# A minibinder interface with a bAvd-like domain-containing protein

The target is a bAvd-like domain-containing protein from Bacteria candidate phyla, possibly a single domain of it: MIHKIYELYKSFHDFLRLFPKSEKYSLGQKIENTILEILEFSLQAASASKQEKTALLKTTDIKLNLLKILIRLANEIKAIDNKKYLILQEKLQEIGKMIGGWMRYLN

The starting design is a 75-residue minibinder: MNLEEATSTLIFLLKTKAVFFRIFAMMAEKGAITNPNEDPDDLEEIFSSYRILLKDIAEQVKIYKRAVEEDRRNS

Predicted starting complex, target first:
């Protein structure tokens, strides 16, 4: 899971260089900071006791859902093209499945 | 990669490293590495991801140094 979030972060950072200047420091920065928060919460969940993991994973999943919305918005305003959007969506869906599987295991 | 891009990429990698160090400090304070209920595969993923990050930082430092030289020549 952590590797996949880091790969998502690297991919988005590459795409951020191509953002229009008007969006780069607003929506673009928000997306990048949200990915970094997801990475931090996932690291906390991986290092936490079994009893603490579920709450941390729920927080990670909430942040992931926000990230999906922000990336959808980035595509709708054409800051990223459809090809880049599909690349990011594939990574987001994979991470979502891993979080969901982990939460089911803990229950 | 120009100097601005190389600098931005290096900064984002160093921000990521700071996140890992905050987690390492938290783990050390709690003794989480020695917790018998801890999943060792989760800990291995943290450490393997950190090793990948260190490799990426080392490569980006080389890219950054090259970009500084190229910028100096073009000034």
């Amino acid at each position: 899971m952590i590797h996949k979030i880091y790969e998502l972060y690297k991919s988005f950072h590459d795409f951020l260089r191509l953002f229009p200047k008007s969006e780069k420091y607003s929506l673009g920065q928000k997306i990048e900071n949200t990915i970094l928060e997801i990475l931090e919460f996932s690291l906390q969940a991986a290092s936490a006791s079994k009893q603490e993991k579920t709450a941390l994973l729920k927080t990670t999943d909430i942040k992931l859902n926000l990230l999906k919305i922000l990336i959808r918005l980035a595509n709708e305003i054409k800051a990223i093209d459809n090809k880049k959007y599909l690349i990011l969506q594939e990574k987001l869906q994979e991470i979502g499945k891993m979080i969901g599987g982990w939460m089911r295991y803990l229950n | 990669m120009n100097l601005e891009e190389a600098t931005s990429t290096l900064i984002f990698l160093l921000k990521t490293k700071a996140v890992f160090f905050r987690i390492f400090a938290m783990m050390a304070e709690k003794g989480a590495i020695t917790n018998p209920n801890e999943d060792p595969d989760d800990l291995e993923e943290i450490f393997s991801s950190y090793r990948i990050l260190l490799k990426d930082i080392a490569e980006q430092v080389k890219i950054y140094k090259r970009a500084v030289e190229e910028d100096r020549r073009n000034s």

The site is mostly helical. Binder helix 1 runs from target Arg17 and His13, past Tyr6, to Leu43 and Ser47. A loop leads into binder helix 2, which reaches from target Lys53 and Trp102 back to Tyr6 and Lys10.

All structures here are predictions, and effects on binding are computed from their interfaces rather than measured. Each candidate is made from, and compared with, the parent sequence, meaning the best design up to that point.

## Helix 1 and the middle of helix 2

The first candidate puts threonine in place of Ile23 on binder helix 1, and is expected to leave affinity about the same. Isoleucine rests against target Leu43 and Gln44, whereas the smaller, more polar threonine finds no lasting partner. The binder also adopts a different pose, so the comparison reflects more than one side chain.

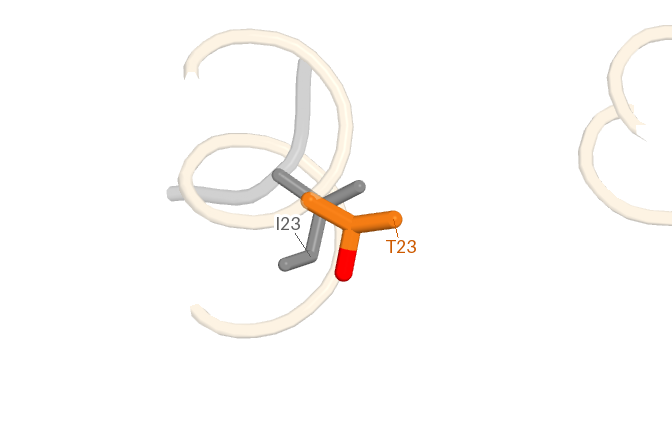
Threonine (orange) in place of binder Ile23 (gray), with the old binder laid onto the new pose and no target residue (blue in other close-ups) near enough to draw. These views use one predicted model apiece and draw its polar contacts as dashes; some don't hold up in repeat predictions, and the text doesn't count them.

Arginine in place of Val19, a turn earlier on the binder, likewise makes little difference to predicted affinity. Valine sits against target Leu36 and Glu40. Arginine could in principle pair with that glutamate, but the pose changes and it makes no consistent target contact. The parent sequence keeps valine.

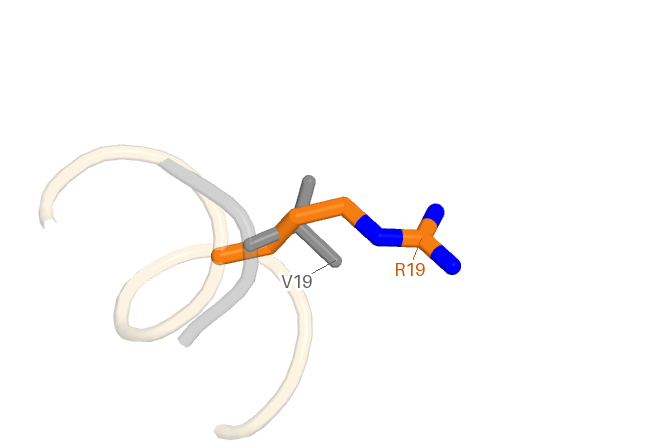
Arginine in place of binder Val19, with the old binder laid onto the new pose and no target residue near enough to draw.

On binder helix 2, tryptophan in place of Ser49 is expected to reduce affinity. Serine only grazes target Ile2 and His3, and with tryptophan the binder cannot be placed reliably. The bulky, rigid ring may not fit here, although an uncertain structure cannot establish that.

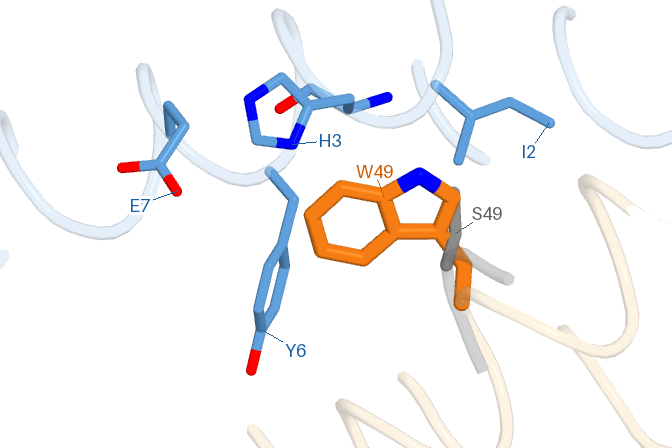
Tryptophan in place of binder Ser49, with target Ile2, His3, Tyr6 and Glu7.

With leucine in place of Ser8 on binder helix 1, affinity is expected to hold steady. Serine brushes target His13, while leucine has no regular partner, and binder Leu13 loses its contact with target Tyr6. The added hydrophobic surface apparently goes unused, and the mutation is dropped.

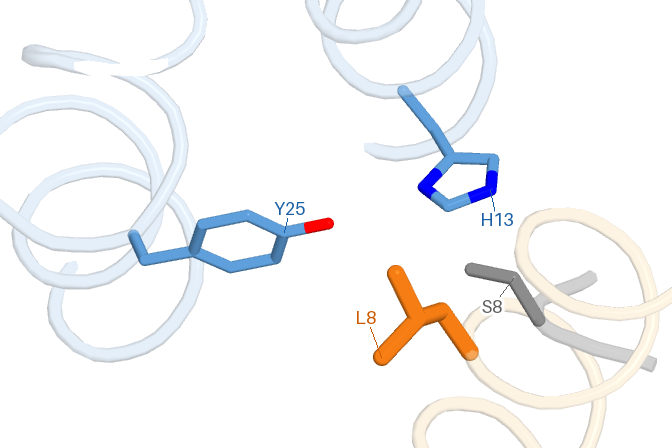
Leucine in place of binder Ser8, with target His13 and Tyr25.

Tyrosine in place of binder Ile23 gives no appreciable change in expected affinity. The ring keeps the contact with target Leu43 but not Gln44. Elsewhere, gains at target Leu39 and His3 may offset lost packing at Arg17, Tyr6 and Ala46. Isoleucine stays, since neither a smaller nor a larger residue improves on it.

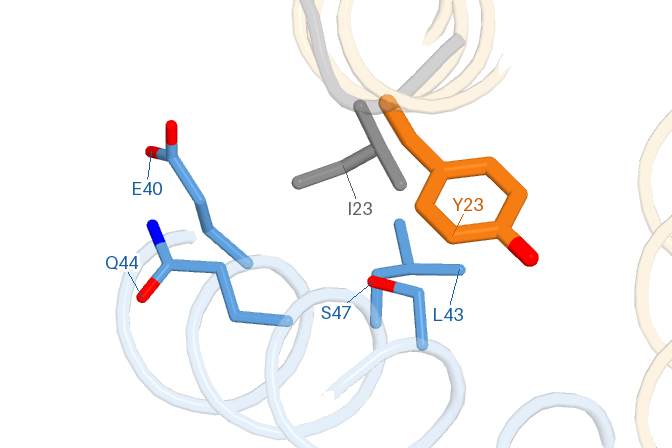
Tyrosine in place of binder Ile23, with target Glu40, Leu43, Gln44 and Ser47.

## The loop and the start of helix 2

A candidate with leucine in place of binder Asp42 is expected to have reduced affinity. Aspartate lies against target Ala46 and Trp102 and forms a salt bridge with target Lys53. With leucine, no dependable arrangement of the complex emerges. Leucine is similarly branched but uncharged, so losing the charge pair is a plausible cause.

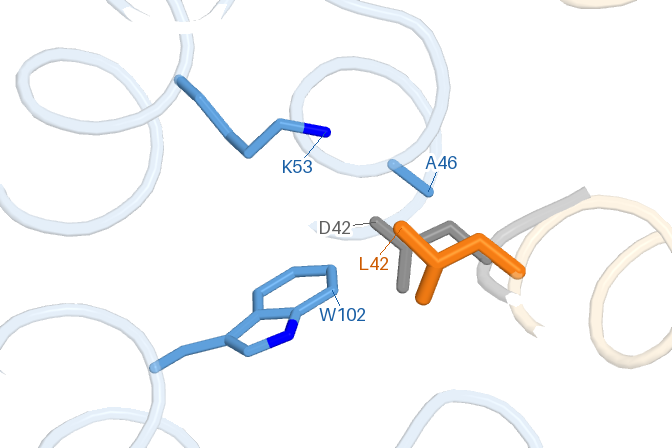
Leucine in place of binder Asp42, with target Ala46, Lys53 and Trp102.

Valine in place of Glu38, in the binder loop, is expected to enhance affinity greatly. Glutamate only skims target Ser47 and Ala48, whereas valine settles against Ser47. Binder Leu43 now meets that serine too, and binder Asn37 forms a backbone-to-backbone hydrogen bond with target Lys50. A compact nonpolar residue probably lets the loop lie closer than a charged one that prefers water. This candidate becomes the parent sequence.

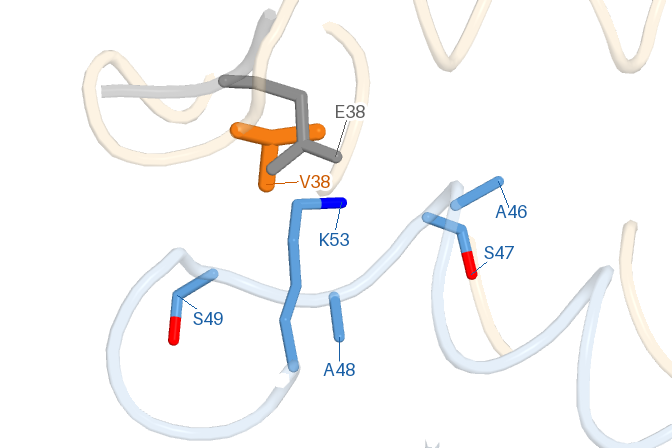
Valine in place of binder Glu38, with target Ala46, Ser47, Ala48, Ser49 and Lys53.

## The packing faces of both helices

On binder helix 1, methionine in place of Phe12 is expected to enhance affinity. Both side chains lie against target Tyr9, Lys10 and His13, so the differences appear nearby: binder Ser8 gains hydrogen bonding to target His13, and binder Lys15 forms a salt bridge with target Glu32. Flexible methionine may let the helix seat better than a rigid ring does. The mutation is carried forward alongside Val38.

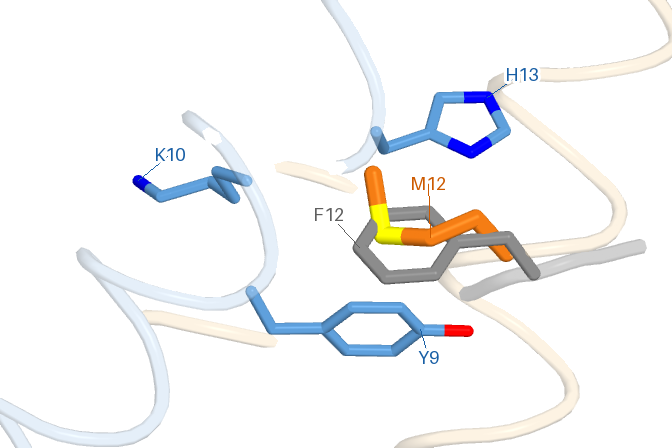
Methionine in place of binder Phe12, with target Tyr9, Lys10 and His13.

Isoleucine in place of the binder's Leu43, early in helix 2, is expected to reduce affinity. Either residue leans on target Ser47, so the contacts do not explain the difference. Branching next to the backbone generally suits a helix less well, which may contribute. Leucine is retained.

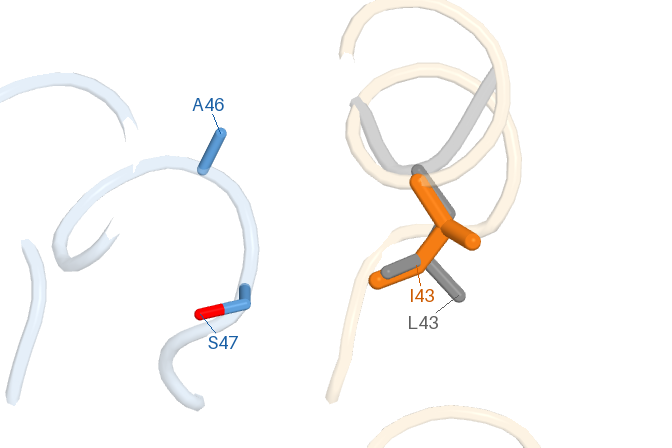
Isoleucine in place of binder Leu43, with target Ala46 and Ser47.

The next candidate combines glycine in place of Phe21 on binder helix 1 with leucine in place of Ser49 on helix 2, and is expected to enhance affinity. Position 21 has no stable target contact before or after. Leucine packs against target Ile2, His3 and Tyr6, where serine hardly reaches the surface. Binder Ser48 gains a hydrogen bond to target His3, binder Val19 shifts from target Leu39 to Leu36, and binder Lys15 lets go of target Glu32 and Leu36.

Leucine plausibly fills a space too large for serine and too tight for tryptophan, but neither mutation is tested alone, so the credit belongs to the pair. Both enter the parent sequence.

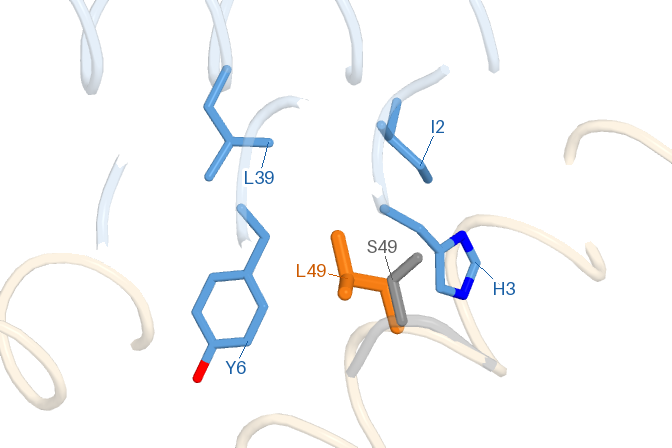
Leucine in place of binder Ser49, with target Ile2, His3, Tyr6 and Leu39.

Leucine in place of binder Val19 leaves expected affinity essentially unchanged. It keeps valine's contacts with target Leu36 and Glu40 and extends to target Leu39 and Leu43, while binder Ile23 loses touch with target Gln44. The wider reach brings no evident net benefit, and valine remains.

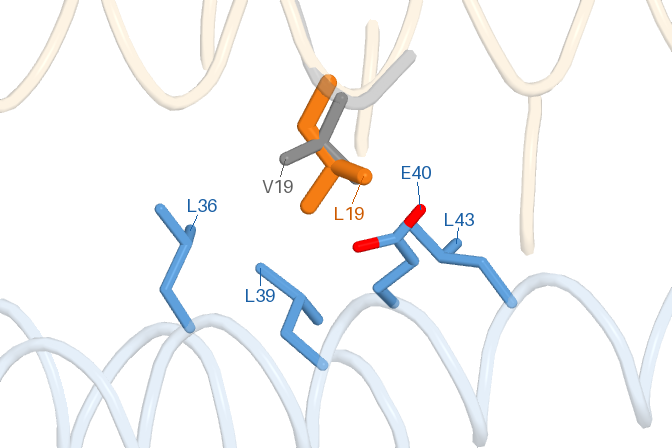
Leucine in place of binder Val19, with target Leu36, Leu39, Glu40 and Leu43.

Pairing leucine in place of Val19 with tyrosine in place of Arg22, both on binder helix 1, is also predicted to be neutral for affinity. The leucine contacts recur, as does the loss at binder Ile23. Arginine's salt bridge to target Glu40 gives way to glancing contact with Glu40 and Gln44. Since leucine alone is neutral too, the bridge appears dispensable in this setting. Neither mutation is kept.

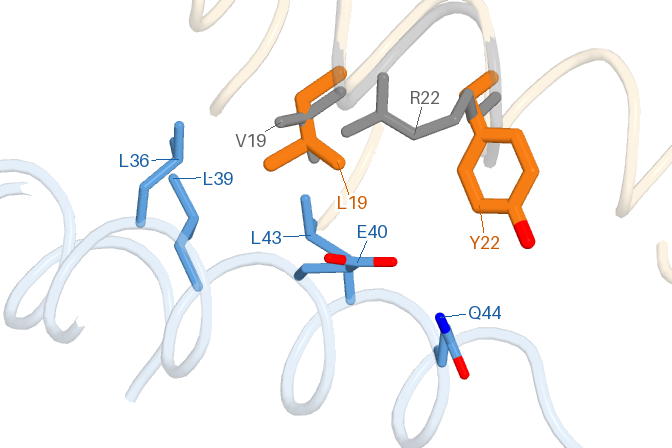
Leucine in place of binder Val19 and tyrosine in place of binder Arg22, with target Leu36, Leu39, Glu40, Leu43 and Gln44.

## The two ends of the interface

Histidine in place of Ser8 on binder helix 1, together with tyrosine in place of Asp56 on helix 2, is expected to reduce affinity. Histidine extends serine's hydrogen bonding with target His13 and lies against both His13 and Arg17. Tyrosine still touches target Tyr6, but lacks aspartate's hydrogen bond to it and the salt bridge to target Lys10.

Elsewhere, binder Lys15 and Val19 regain target Glu32 and Leu39, respectively. Hydrogen bonds from binder Thr9 to target Arg17 and from binder Ser48 to target His3 disappear, along with binder Leu49's packing against target Tyr6. The lost polar contacts may outweigh the gains, though the two mutations cannot be separated.

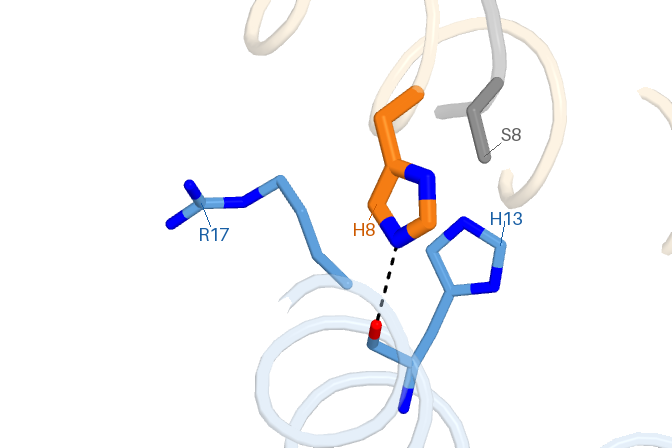
Histidine in place of binder Ser8, with target His13 and Arg17.

Late in binder helix 1, leucine in place of Met26 is expected to have little effect on affinity. Methionine rests on target Gln44, which the shorter leucine scarcely reaches. That contact seems to contribute little, and the parent sequence is unchanged.

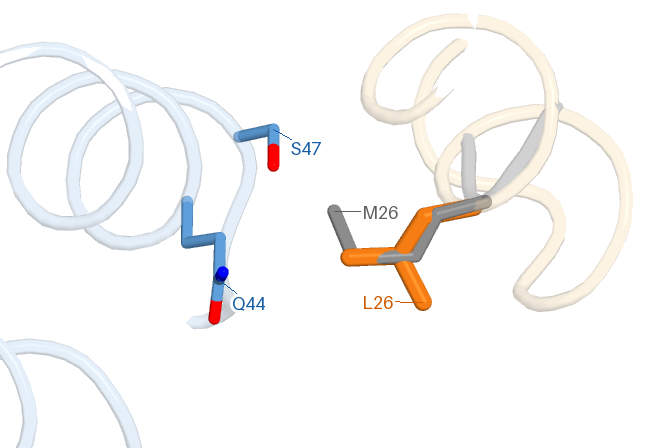
Leucine in place of binder Met26, with target Gln44 and Ser47.

With glutamine in place of Ile46 and leucine in place of Asp56, both on binder helix 2, affinity is expected to be sharply reduced. Isoleucine covers target Leu43, Ala46 and Ser47. Glutamine keeps the first two and hydrogen bonds to the backbone of target Leu43, but brings a polar amide onto a largely nonpolar patch. Leucine at 56 only grazes target Tyr6, giving up the hydrogen bond there and the salt bridge to target Lys10.

The loop's backbone bond to target Lys50 and binder Glu5's contact with target Arg17 also go, while binder Lys15 gains contacts and Val19 trades one partner for another. Either mutation, or both, could be responsible.

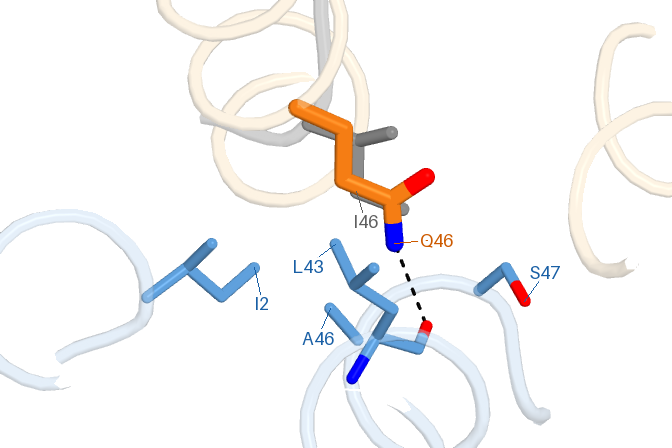
Glutamine in place of binder Ile46, with target Ile2, Leu43, Ala46 and Ser47.

A candidate carrying isoleucine in place of binder Met26 and leucine in place of binder Ile52 roughly matches the parent sequence in expected affinity. Position 26 loses target Gln44, while position 52, on helix 2, goes from brushing target His3 and Tyr6 to packing against Tyr6. The effects may be small or may cancel, and neither mutation is adopted.

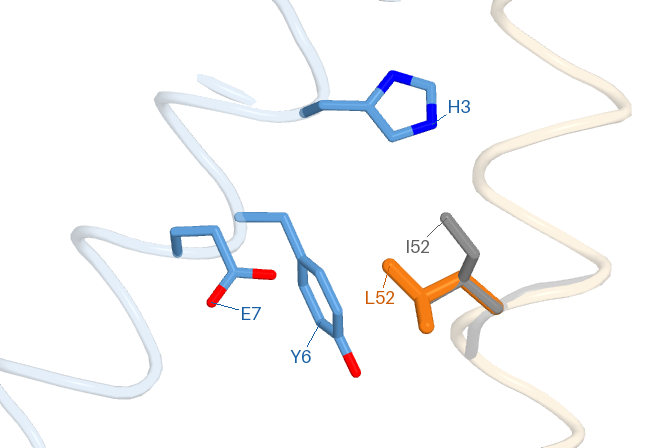
Leucine in place of binder Ile52, with target His3, Tyr6 and Glu7.

On binder helix 2, tyrosine in place of Leu43 plus valine in place of Ile52 is expected to reduce affinity. Tyrosine makes only marginal contact with target Ser47, where leucine packs, and valine retains a faint contact with target Tyr6 but none with His3. The hydrogen bonds to target Lys50 and Arg17 are lost. A bulky ring may unsettle the neighbouring loop, although the valine could also contribute.

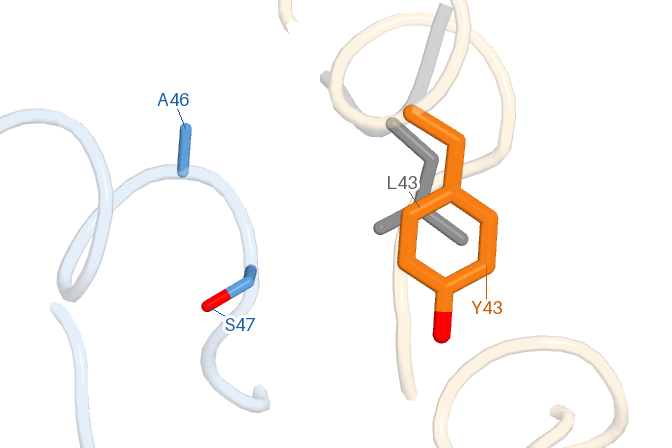
Tyrosine in place of binder Leu43, with target Ala46 and Ser47.

Aspartate in place of Glu5, early in binder helix 1, is expected to leave affinity much as it is. Both acids lie against target Arg17, and aspartate adds a salt bridge to it, while binder Thr9 gains packing and a hydrogen bond with target His13. Competition from water at this edge may limit their value. Glutamate stays.

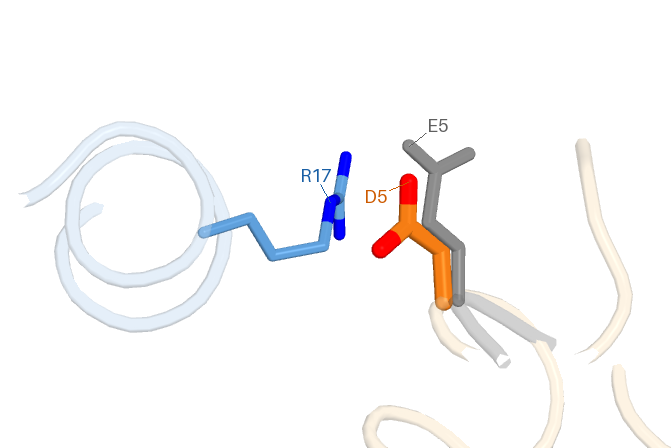
Aspartate in place of binder Glu5, with target Arg17.

## The whole interface

The best design overall has this sequence: MNLEEATSTLIMLLKTKAVFGRIFAMMAEKGAITNPNVDPDDLEEIFSLYRILLKDIAEQVKIYKRAVEEDRRNS

It carries methionine in place of Phe12, glycine in place of Phe21, valine in place of Glu38 and leucine in place of Ser49. Together these mutations are expected to enhance affinity greatly over the starting design, and the interface is predicted with confidence.

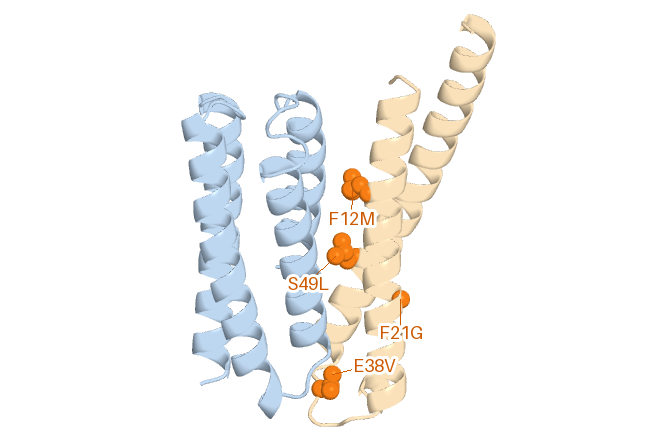
The final complex, with the target in pale blue, the binder in pale orange and the side chains that differ from the start as orange spheres.

Against this target, the predictions favor moderately sized nonpolar side chains on the packing surfaces. Binder Val38, Leu43 and Ile46 gather around target Ser47, beside the loop's backbone hydrogen bond to target Lys50, and valine at 38 gives the largest single gain. Methionine is preferred to phenylalanine at binder position 12, against target Tyr9, Lys10 and His13. Leucine at binder position 49 covers target Ile2, His3 and Tyr6, though its support comes only in combination with Gly21.

The predictions also favor keeping an aspartate at each end of the contact face of helix 2: binder Asp42 for target Lys53, and binder Asp56 for target Tyr6 and Lys10. The evidence for Asp56, like that for Ile46, comes from paired mutations. Binder positions 5, 19, 22, 23 and 26 tolerate the replacements tried, without benefit.

The binder changes to avoid, on these predictions, are tryptophan at 49, isoleucine at 43 and an uncharged leucine at 42, and more tentatively tyrosine at 43, a polar residue at 46 and loss of the acid at 56. Added contacts alone do not ensure higher predicted affinity, especially when existing hydrogen bonds and charge pairs are lost in exchange.